Student: A methionine sits between a phenylalanine and a leucine in a short helix of our target, a bacterial heavy metal-associated domain protein. How does a nanobody meet that greasy patch?

Target: MKKVYKIEVDCANCANKIQDAVEKIEGVEAAKINFMLQKLTVTYAEGVDVKLKLDEIVKLAKKIEPDFVLN

Starting nanobody: QVQLVESGGGSVQAGGSLRLSCAASGSTDSNWAFGWFRQAPGKEREGVAALNPGRGKTYYADSVKGRFTVSLDNAKNTVYLQMNSLKPEDTALYYCAAWLAVPGYESDGEEIVYWGQGTQVTVSA

Here is the predicted structure of the unmutated complex.
Amino acid sequence: MKKVYKIEVDCANCANKIQDAVEKIEGVEAAKINFMLQKLTVTYAEGVDVKLKLDEIVKLAKKIEPDFVLN
Amino acid sequence: QVQLVESGGGSVQAGGSLRLSCAASGSTDSNWAFGWFRQAPGKEREGVAALNPGRGKTYYADSVKGRFTVSLDNAKNTVYLQMNSLKPEDTALYYCAAWLAVPGYESDGEEIVYWGQGTQVTVSA
């Protein structure tokens, strides 16, 4: 299942670090941040609780970049 | 539906300046973001600059920071890209783009981005 989220991230390198970390999360098959569009696309594995996994993703992203926001 | 028409491209020597314009028609408001993308021969299209009016934010590729400035004239519904200190590496077809940047929106599918036809920028040494 693929979901697209609106985000805020202020630097391209920060966006790349977050993307790399999120795509390694168990239950995440793919992750892509489009820096210009300020969007995060996540492909979730079958059977994943998307709401709980999203909370995990946001917490990880904020550890990498405290200014990260998911809208 | 949004329609975008770029203008202002041309040929310039390295170190020169150009200003690209993108006239937007259709229904746009503060929920819309705008950007400039470029594609050089044999390369993938890359993001250059973006502006989110609702957040008051601008974003730039590292390769153009300090040289390029994106702006919006609300009265004319026109997005500009001021390009200074141009380099031969900036040679590309430049596209204006628009998309919805509404907070809290999520989509089960693909993002919808509206594109202009492109305007050529050629920078000679």

Tutor: Numbering each chain sequentially, the binder's framework F37 and CDR2 A50 rest against that methionine, target M36. CDR2 also reaches the acidic E8 and D10, while CDR3 follows the target strand from K3 to K6. Every structure and effect here is a computed prediction, with no binding measurements behind it.

Student: If the binder took Y59F in CDR2, with W99F and L100R in CDR3, would it be predicted to lose its grip?

Tutor: Yes, its predicted grip loosens greatly. Binder Y59 originally lies against target F35 and Q38, W99 covers M36 and L37, and L100's backbone hydrogen-bonds to K6. The mutant has no reliable placement, so the cause is unclear, though a smaller ring and a new charge may suit that greasy patch poorly.

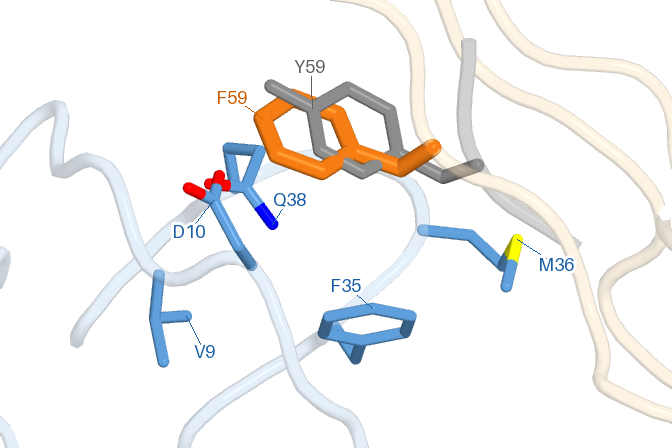
Y59F near target F35, M36 and Q38, with the old side chain gray, the new one orange and target residues blue. Each close-up shows one of several predicted models, with close polar atoms joined by dashes; a bond that most other predictions lack is treated as absent in the text.

Student: How would you describe the impact of Y59M, L100V and Y105G?

Tutor: Negative, by prediction. Binder M59 keeps tyrosine's partners and adds target D10, while the backbone bond at 100 moves from K6 to K39. CDR3 G105 bonds to K6's backbone but has no ring to lay against it. That lost packing may matter, though the mutations cannot be separated.

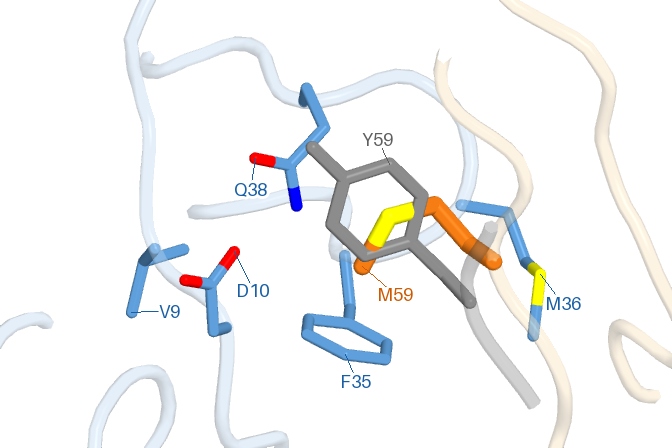
Y59M near target D10, F35 and Q38.

Student: Compare the starting design with a mutant carrying K57R, Y59V and A101T. Which is predicted to bind more tightly?

Tutor: The mutant is predicted to, and becomes the best design so far. In CDR2, R57 trades lysine's salt bridge with target D10 for one with E8, and hydrogen-bonds to V9's backbone; arginine's broad charged tip suits such an acidic stretch. V59 keeps F35, and CDR3 T101 settles against K6, which alanine only grazed. Binder R55 and W99 give up some contacts, and no single mutation can claim the gain.

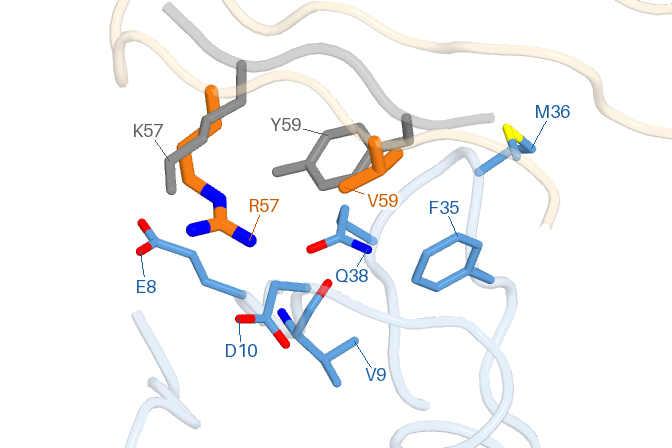
Y59V and K57R near target E8, V9, D10 and F35.

Student: Is weaker binding predicted with V59A, G104D and Y105L?

Tutor: Yes, much weaker binding is expected, and the mutant finds no convincing position. Of these binder residues, only V59 has a steady partner beforehand, target F35. Alanine may be too short to reach it, or replacing the flexible G104 may distort CDR3.

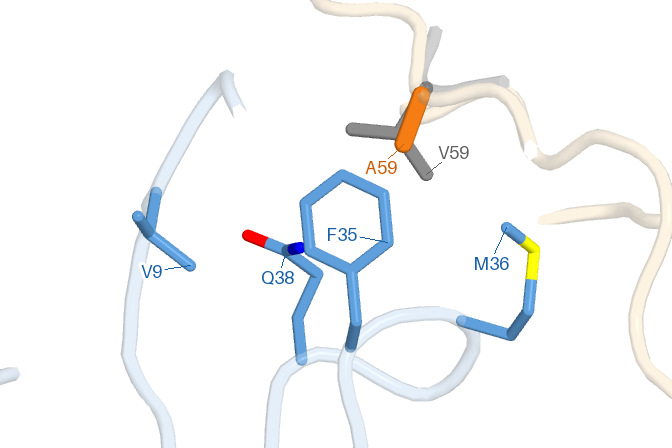
V59A near target F35, M36 and Q38.

Student: Is R55S, in CDR2, a gain or a loss?

Tutor: A predicted gain, and it is carried forward. Binder R55 forms a salt bridge with target E8, whereas serine makes no lasting contact. The contacts do not explain the improvement, although R57 is still there to pair with E8.

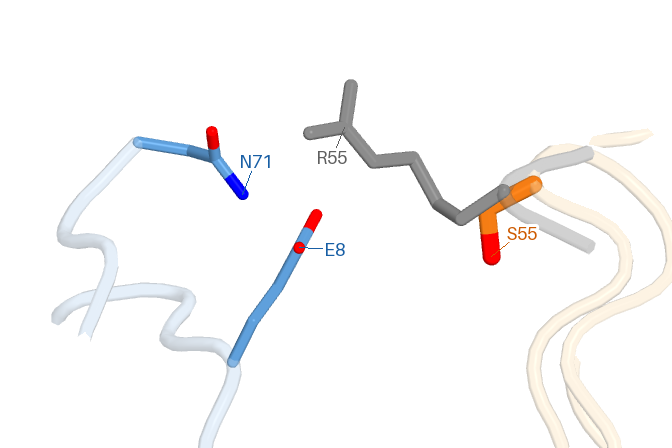
R55S near target E8 and N71.

Student: If S55R went in with E110F and E111F in CDR3, would the complex be more or less stable?

Tutor: Less stable, as modelled, so S55 stays. Binder R55 regains target E8, and position 110 has no steady partner either way. F111 lies against L37 and K39 but cannot keep glutamate's salt bridge to K39. The binder shifts, E106 swaps K39 for K3, and L100 lets go of K39 too. Losing the polar hold on that lysine may be the cost.

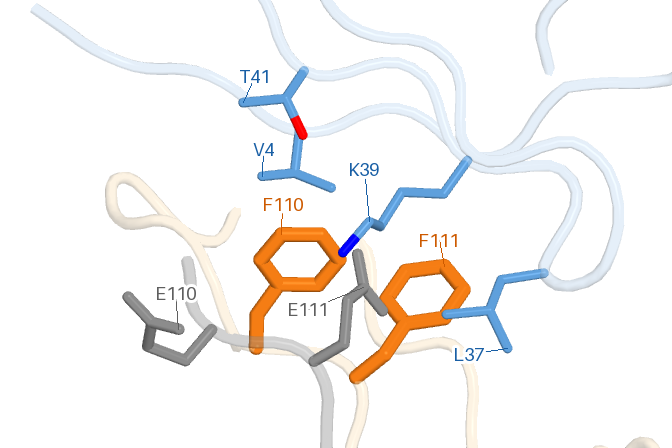
E111F and E110F near target V4, L37 and K39, with the old binder laid onto the new pose.

Student: Would R57K, L100I and E106D loosen the modelled grip?

Tutor: Yes, the predicted grip loosens sharply. In the best design so far, binder R57 pairs with target E8 and D10 and hydrogen-bonds to Q38; of these polar links, lysine keeps only D10. I100 loses the backbone bond to K39, and the shorter D106 gives up V4 and the K39 salt bridge, just brushing K3. The binder moves, so even conservative swaps can apparently add up.

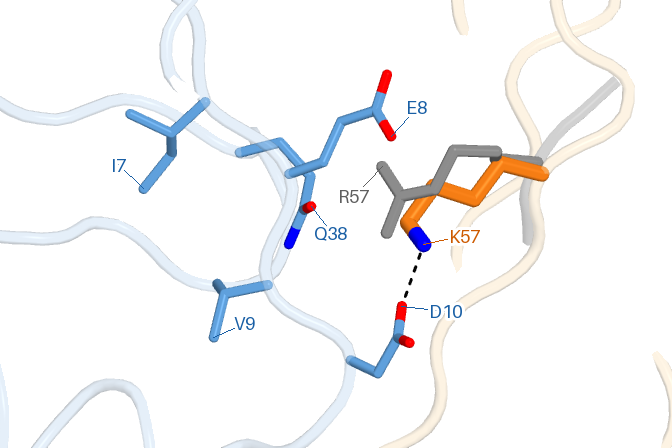
R57K near target E8, D10 and Q38.

Student: What is the predicted impact of V113I, late in CDR3?

Tutor: Negligible, most likely, so it is not kept. The binder's valine only grazes target L37, and the longer isoleucine rests against it. The pairing is suitably hydrophobic but seems to add little.

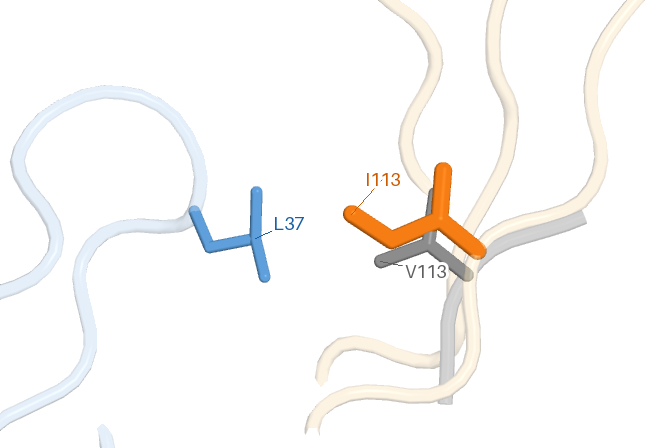
V113I near target L37.

Student: Which is expected to bind more tightly, the T101Y mutant or the best design so far?

Tutor: The best design so far, by a wide predicted margin. Like threonine, binder Y101 touches target K6, and it adds Q38 and a hydrogen bond to I7's backbone. Binder R57 and K65 gain bonds too, but E106 loses its salt bridge to K39. Perhaps the large ring disturbs how CDR3 sits.

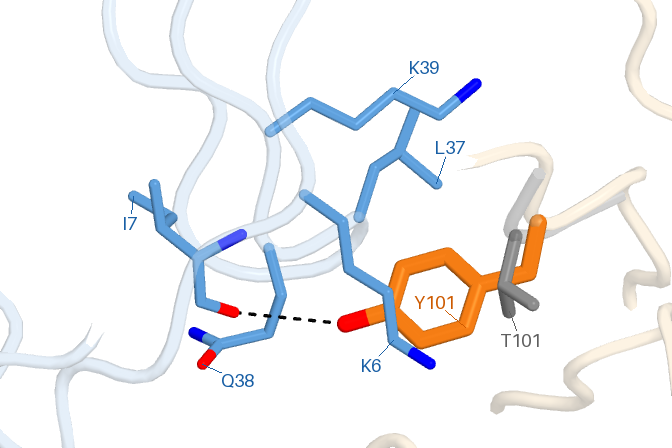
T101Y near target K6, I7 and Q38.

Student: Is weaker binding expected from A33S in CDR1, together with S55R, E110F and V113I?

Tutor: No, better binding is expected, and all of them are carried forward. Binder R55 pairs with target E8 again, S33 has no steady contact, and F110 and I113 merely skim V4 and L37. The larger change is elsewhere in CDR3. G104's backbone bonds to K3 and V4, and W99 to L37's backbone, while L100 and E106 release K39 and E111 leaves L37. A better fit along the target strand may explain the gain, but I cannot assign it to one mutation.

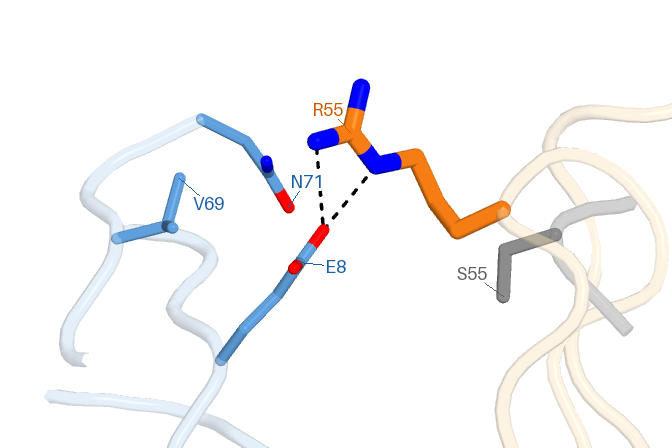
S55R near target E8, V69 and N71.

Student: Are T101V, E106I and S107V, all in CDR3, a gain or a loss?

Tutor: A large predicted loss. Binder V101 keeps target K6 and adds K39, but I106 and V107 only brush K2, and S107's backbone bond to K3 disappears. G104 loses K3, W99 loses its bond to L37, and Y105 slides from Y5 toward M1 and K3. These greasy, branched side chains may reshape a loop that runs beside charged lysines.

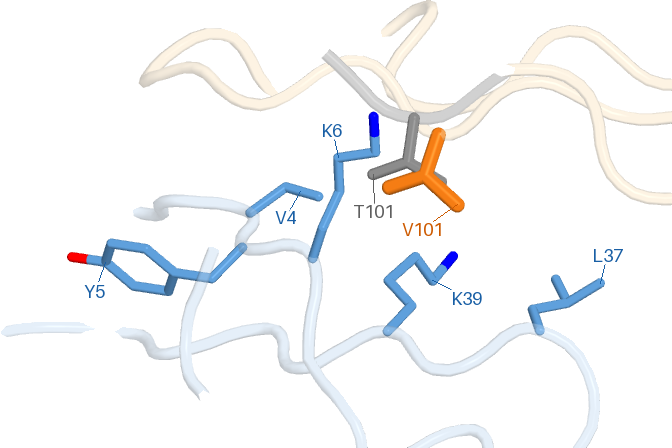
T101V near target K6 and K39.

Student: With Y105A, E106S and E111F, would the complex be more or less stable?

Tutor: About equally stable in the prediction, so nothing is kept. Binder Y105 by now nestles against target Y5, L54 and L70 and hydrogen-bonds to N71's backbone. Alanine gives all that up, and G104's backbone bonds go too, while S106 loses only a faint touch on K3. F111 trades the K39 salt bridge for packing on L37 as well as K39, and binder F37 also reaches L37. That hydrophobic contact may offset the losses.

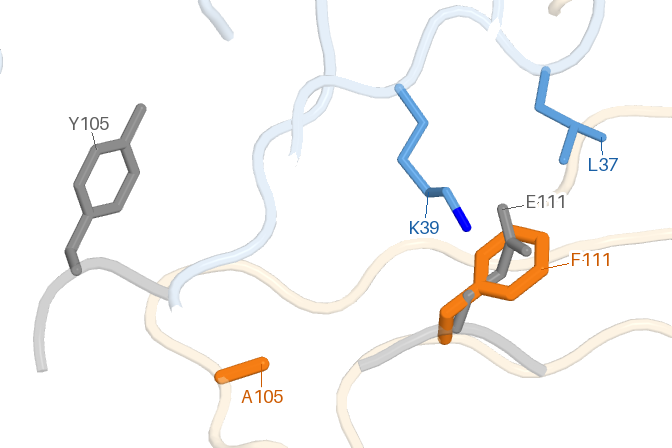
Y105A and E111F, with target L37 and K39 drawn and the old binder laid onto the new pose.

Student: Would N31G, in CDR1, loosen the computed grip?

Tutor: No, the predicted grip is about the same, and N31 stays. Asparagine and glycine each just skim target K6, so this binder side chain seems to contribute little.

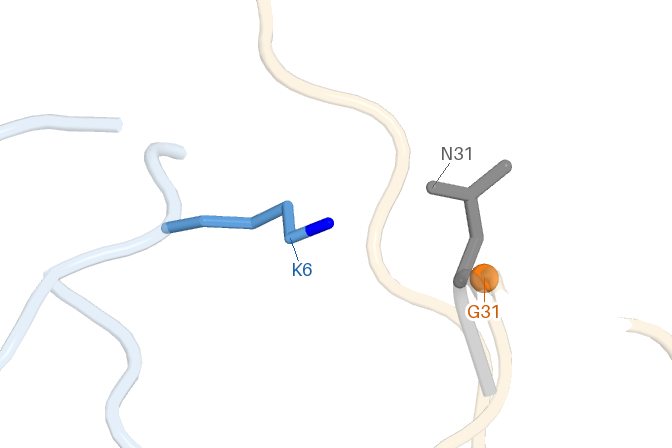
N31G near target K6.

Student: How would you describe the predicted impact of V59Y?

Tutor: Negative, most likely. Binder Y59 keeps valine's contact with target F35 and adds packing and a hydrogen bond with Q38, while Y105 leans onto N71. Those additions do not explain a loss. Compact valine may simply fit better beside R57, which also bonds to Q38.

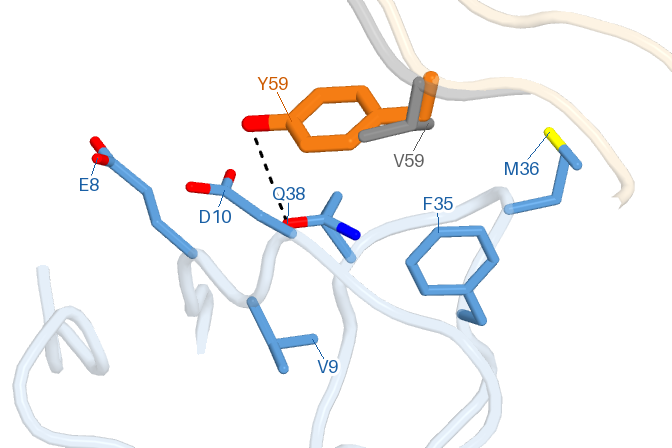
V59Y near target F35 and Q38.

Student: Which is predicted to bind more tightly, the best design so far or a mutant with V102K, G104K, Y105D and G109N?

Tutor: The best design so far is predicted to, and by a long way. In CDR3, K102 loses a light touch on target V4, K104 loses glycine's backbone bonds, and D105 abandons tyrosine's hydrophobic patch. N109 meets V4, but binder S107 and D108 also release the strand. New lysines plausibly suit this lysine-rich stretch badly, as would aspartate among leucines.

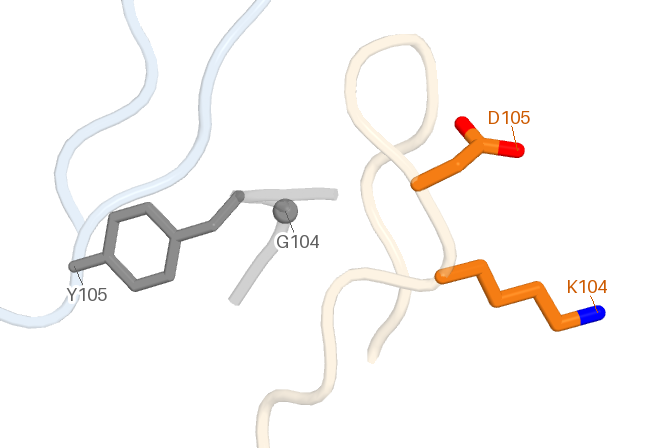
Y105D and G104K, with the old binder laid onto the new pose and no target residue close enough to draw.

Student: Is weaker binding expected from T101Y in the present background?

Tutor: Yes, far weaker binding is predicted. Binder Y101 still touches target K6, but G104 loses its bonds to K3 and V4, and Y105 leaves L70. Tyrosine fares badly in both backgrounds, suggesting that bulk here displaces the rest of CDR3.

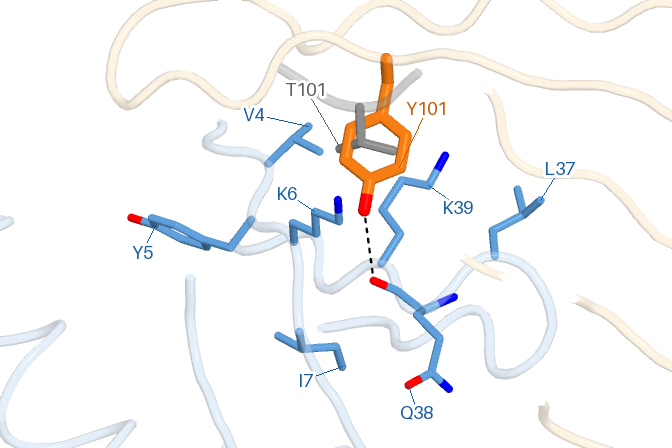
T101Y near target K6, I7 and Q38.

Student: Is Y105A on its own a gain or a loss?

Tutor: A predicted loss. Binder A105 only grazes target K3, leaving Y5, L54, L70 and N71 behind. G104 loses its bond to K3, and a new salt bridge from binder D108 to K3 apparently cannot compensate. This suggests that E106S, E111F or both cushion the same mutation in the earlier mutant.

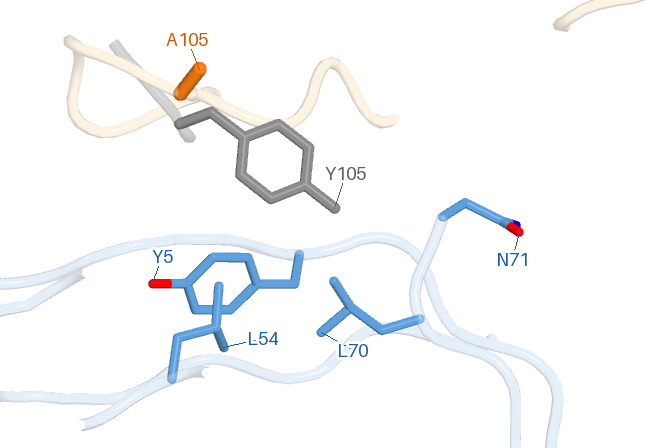
Y105A near target Y5, L54, L70 and N71.

Student: If Y105G went in, would the complex be more or less stable?

Tutor: Less stable, as computed. Binder G105 also leaves tyrosine's partners and just brushes target K3. With no other contacts changing, the missing side chain is the likeliest cause: its ring covers hydrophobic surface, and its hydroxyl can reach N71's backbone.

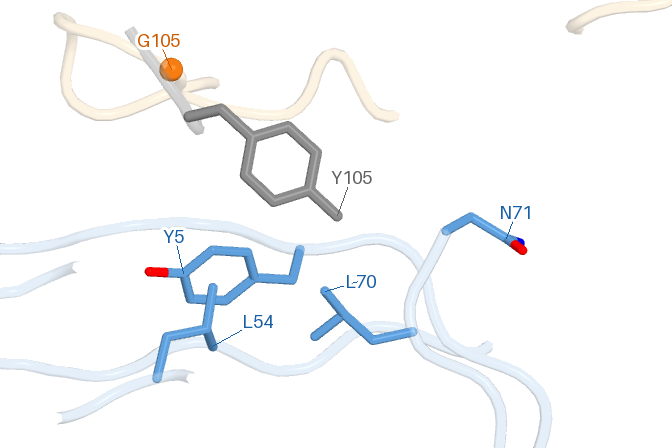
Y105G near target Y5, L54, L70 and N71.

Student: Which design comes out best overall?

Tutor: The one carrying A33S, K57R, Y59V, A101T, E110F and V113I, with R55 restored. It is predicted to bind far better than the start, through a confidently modelled interface.

Final design: QVQLVESGGGSVQAGGSLRLSCAASGSTDSNWSFGWFRQAPGKEREGVAALNPGRGRTVYADSVKGRFTVSLDNAKNTVYLQMNSLKPEDTALYYCAAWLTVPGYESDGFEIIYWGQGTQVTVSA

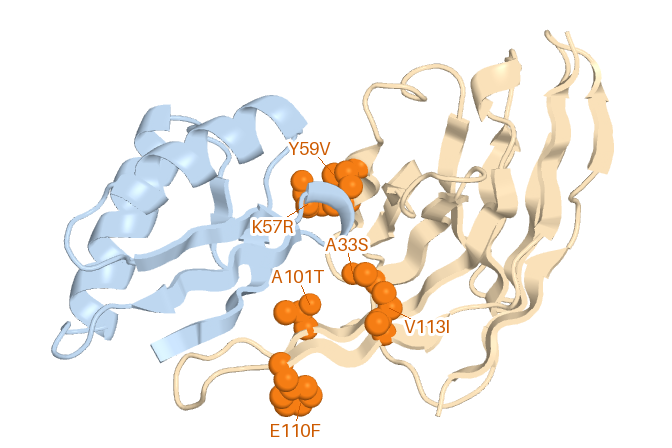
The whole final complex, with the target pale blue, the binder pale orange and side chains that differ from the start as orange spheres.

Student: So what does this target want from a binder?

Tutor: The predictions favor hydrophobic cover for target F35, M36 and L37, supplied by binder V59, F37, A50 and W99. Target E8 and D10 suit arginine at binder 57, while R55's value is less certain. Along the strand from K3 to K6, they favor backbone bonds from binder G104, S107 and D108, with P103 and a small residue such as T101 against K6. Binder Y105 covers target Y5, L54 and L70, and E111 pairs with K39, though phenylalanine there is tolerated in one combination.

They disfavor tyrosine at 59 or 101, shrinking 105 on its own, and the combinations that load the middle of CDR3 with new charges or greasy branched residues. Extra contacts alone are a poor guide, especially when they pull that loop off the target's strand.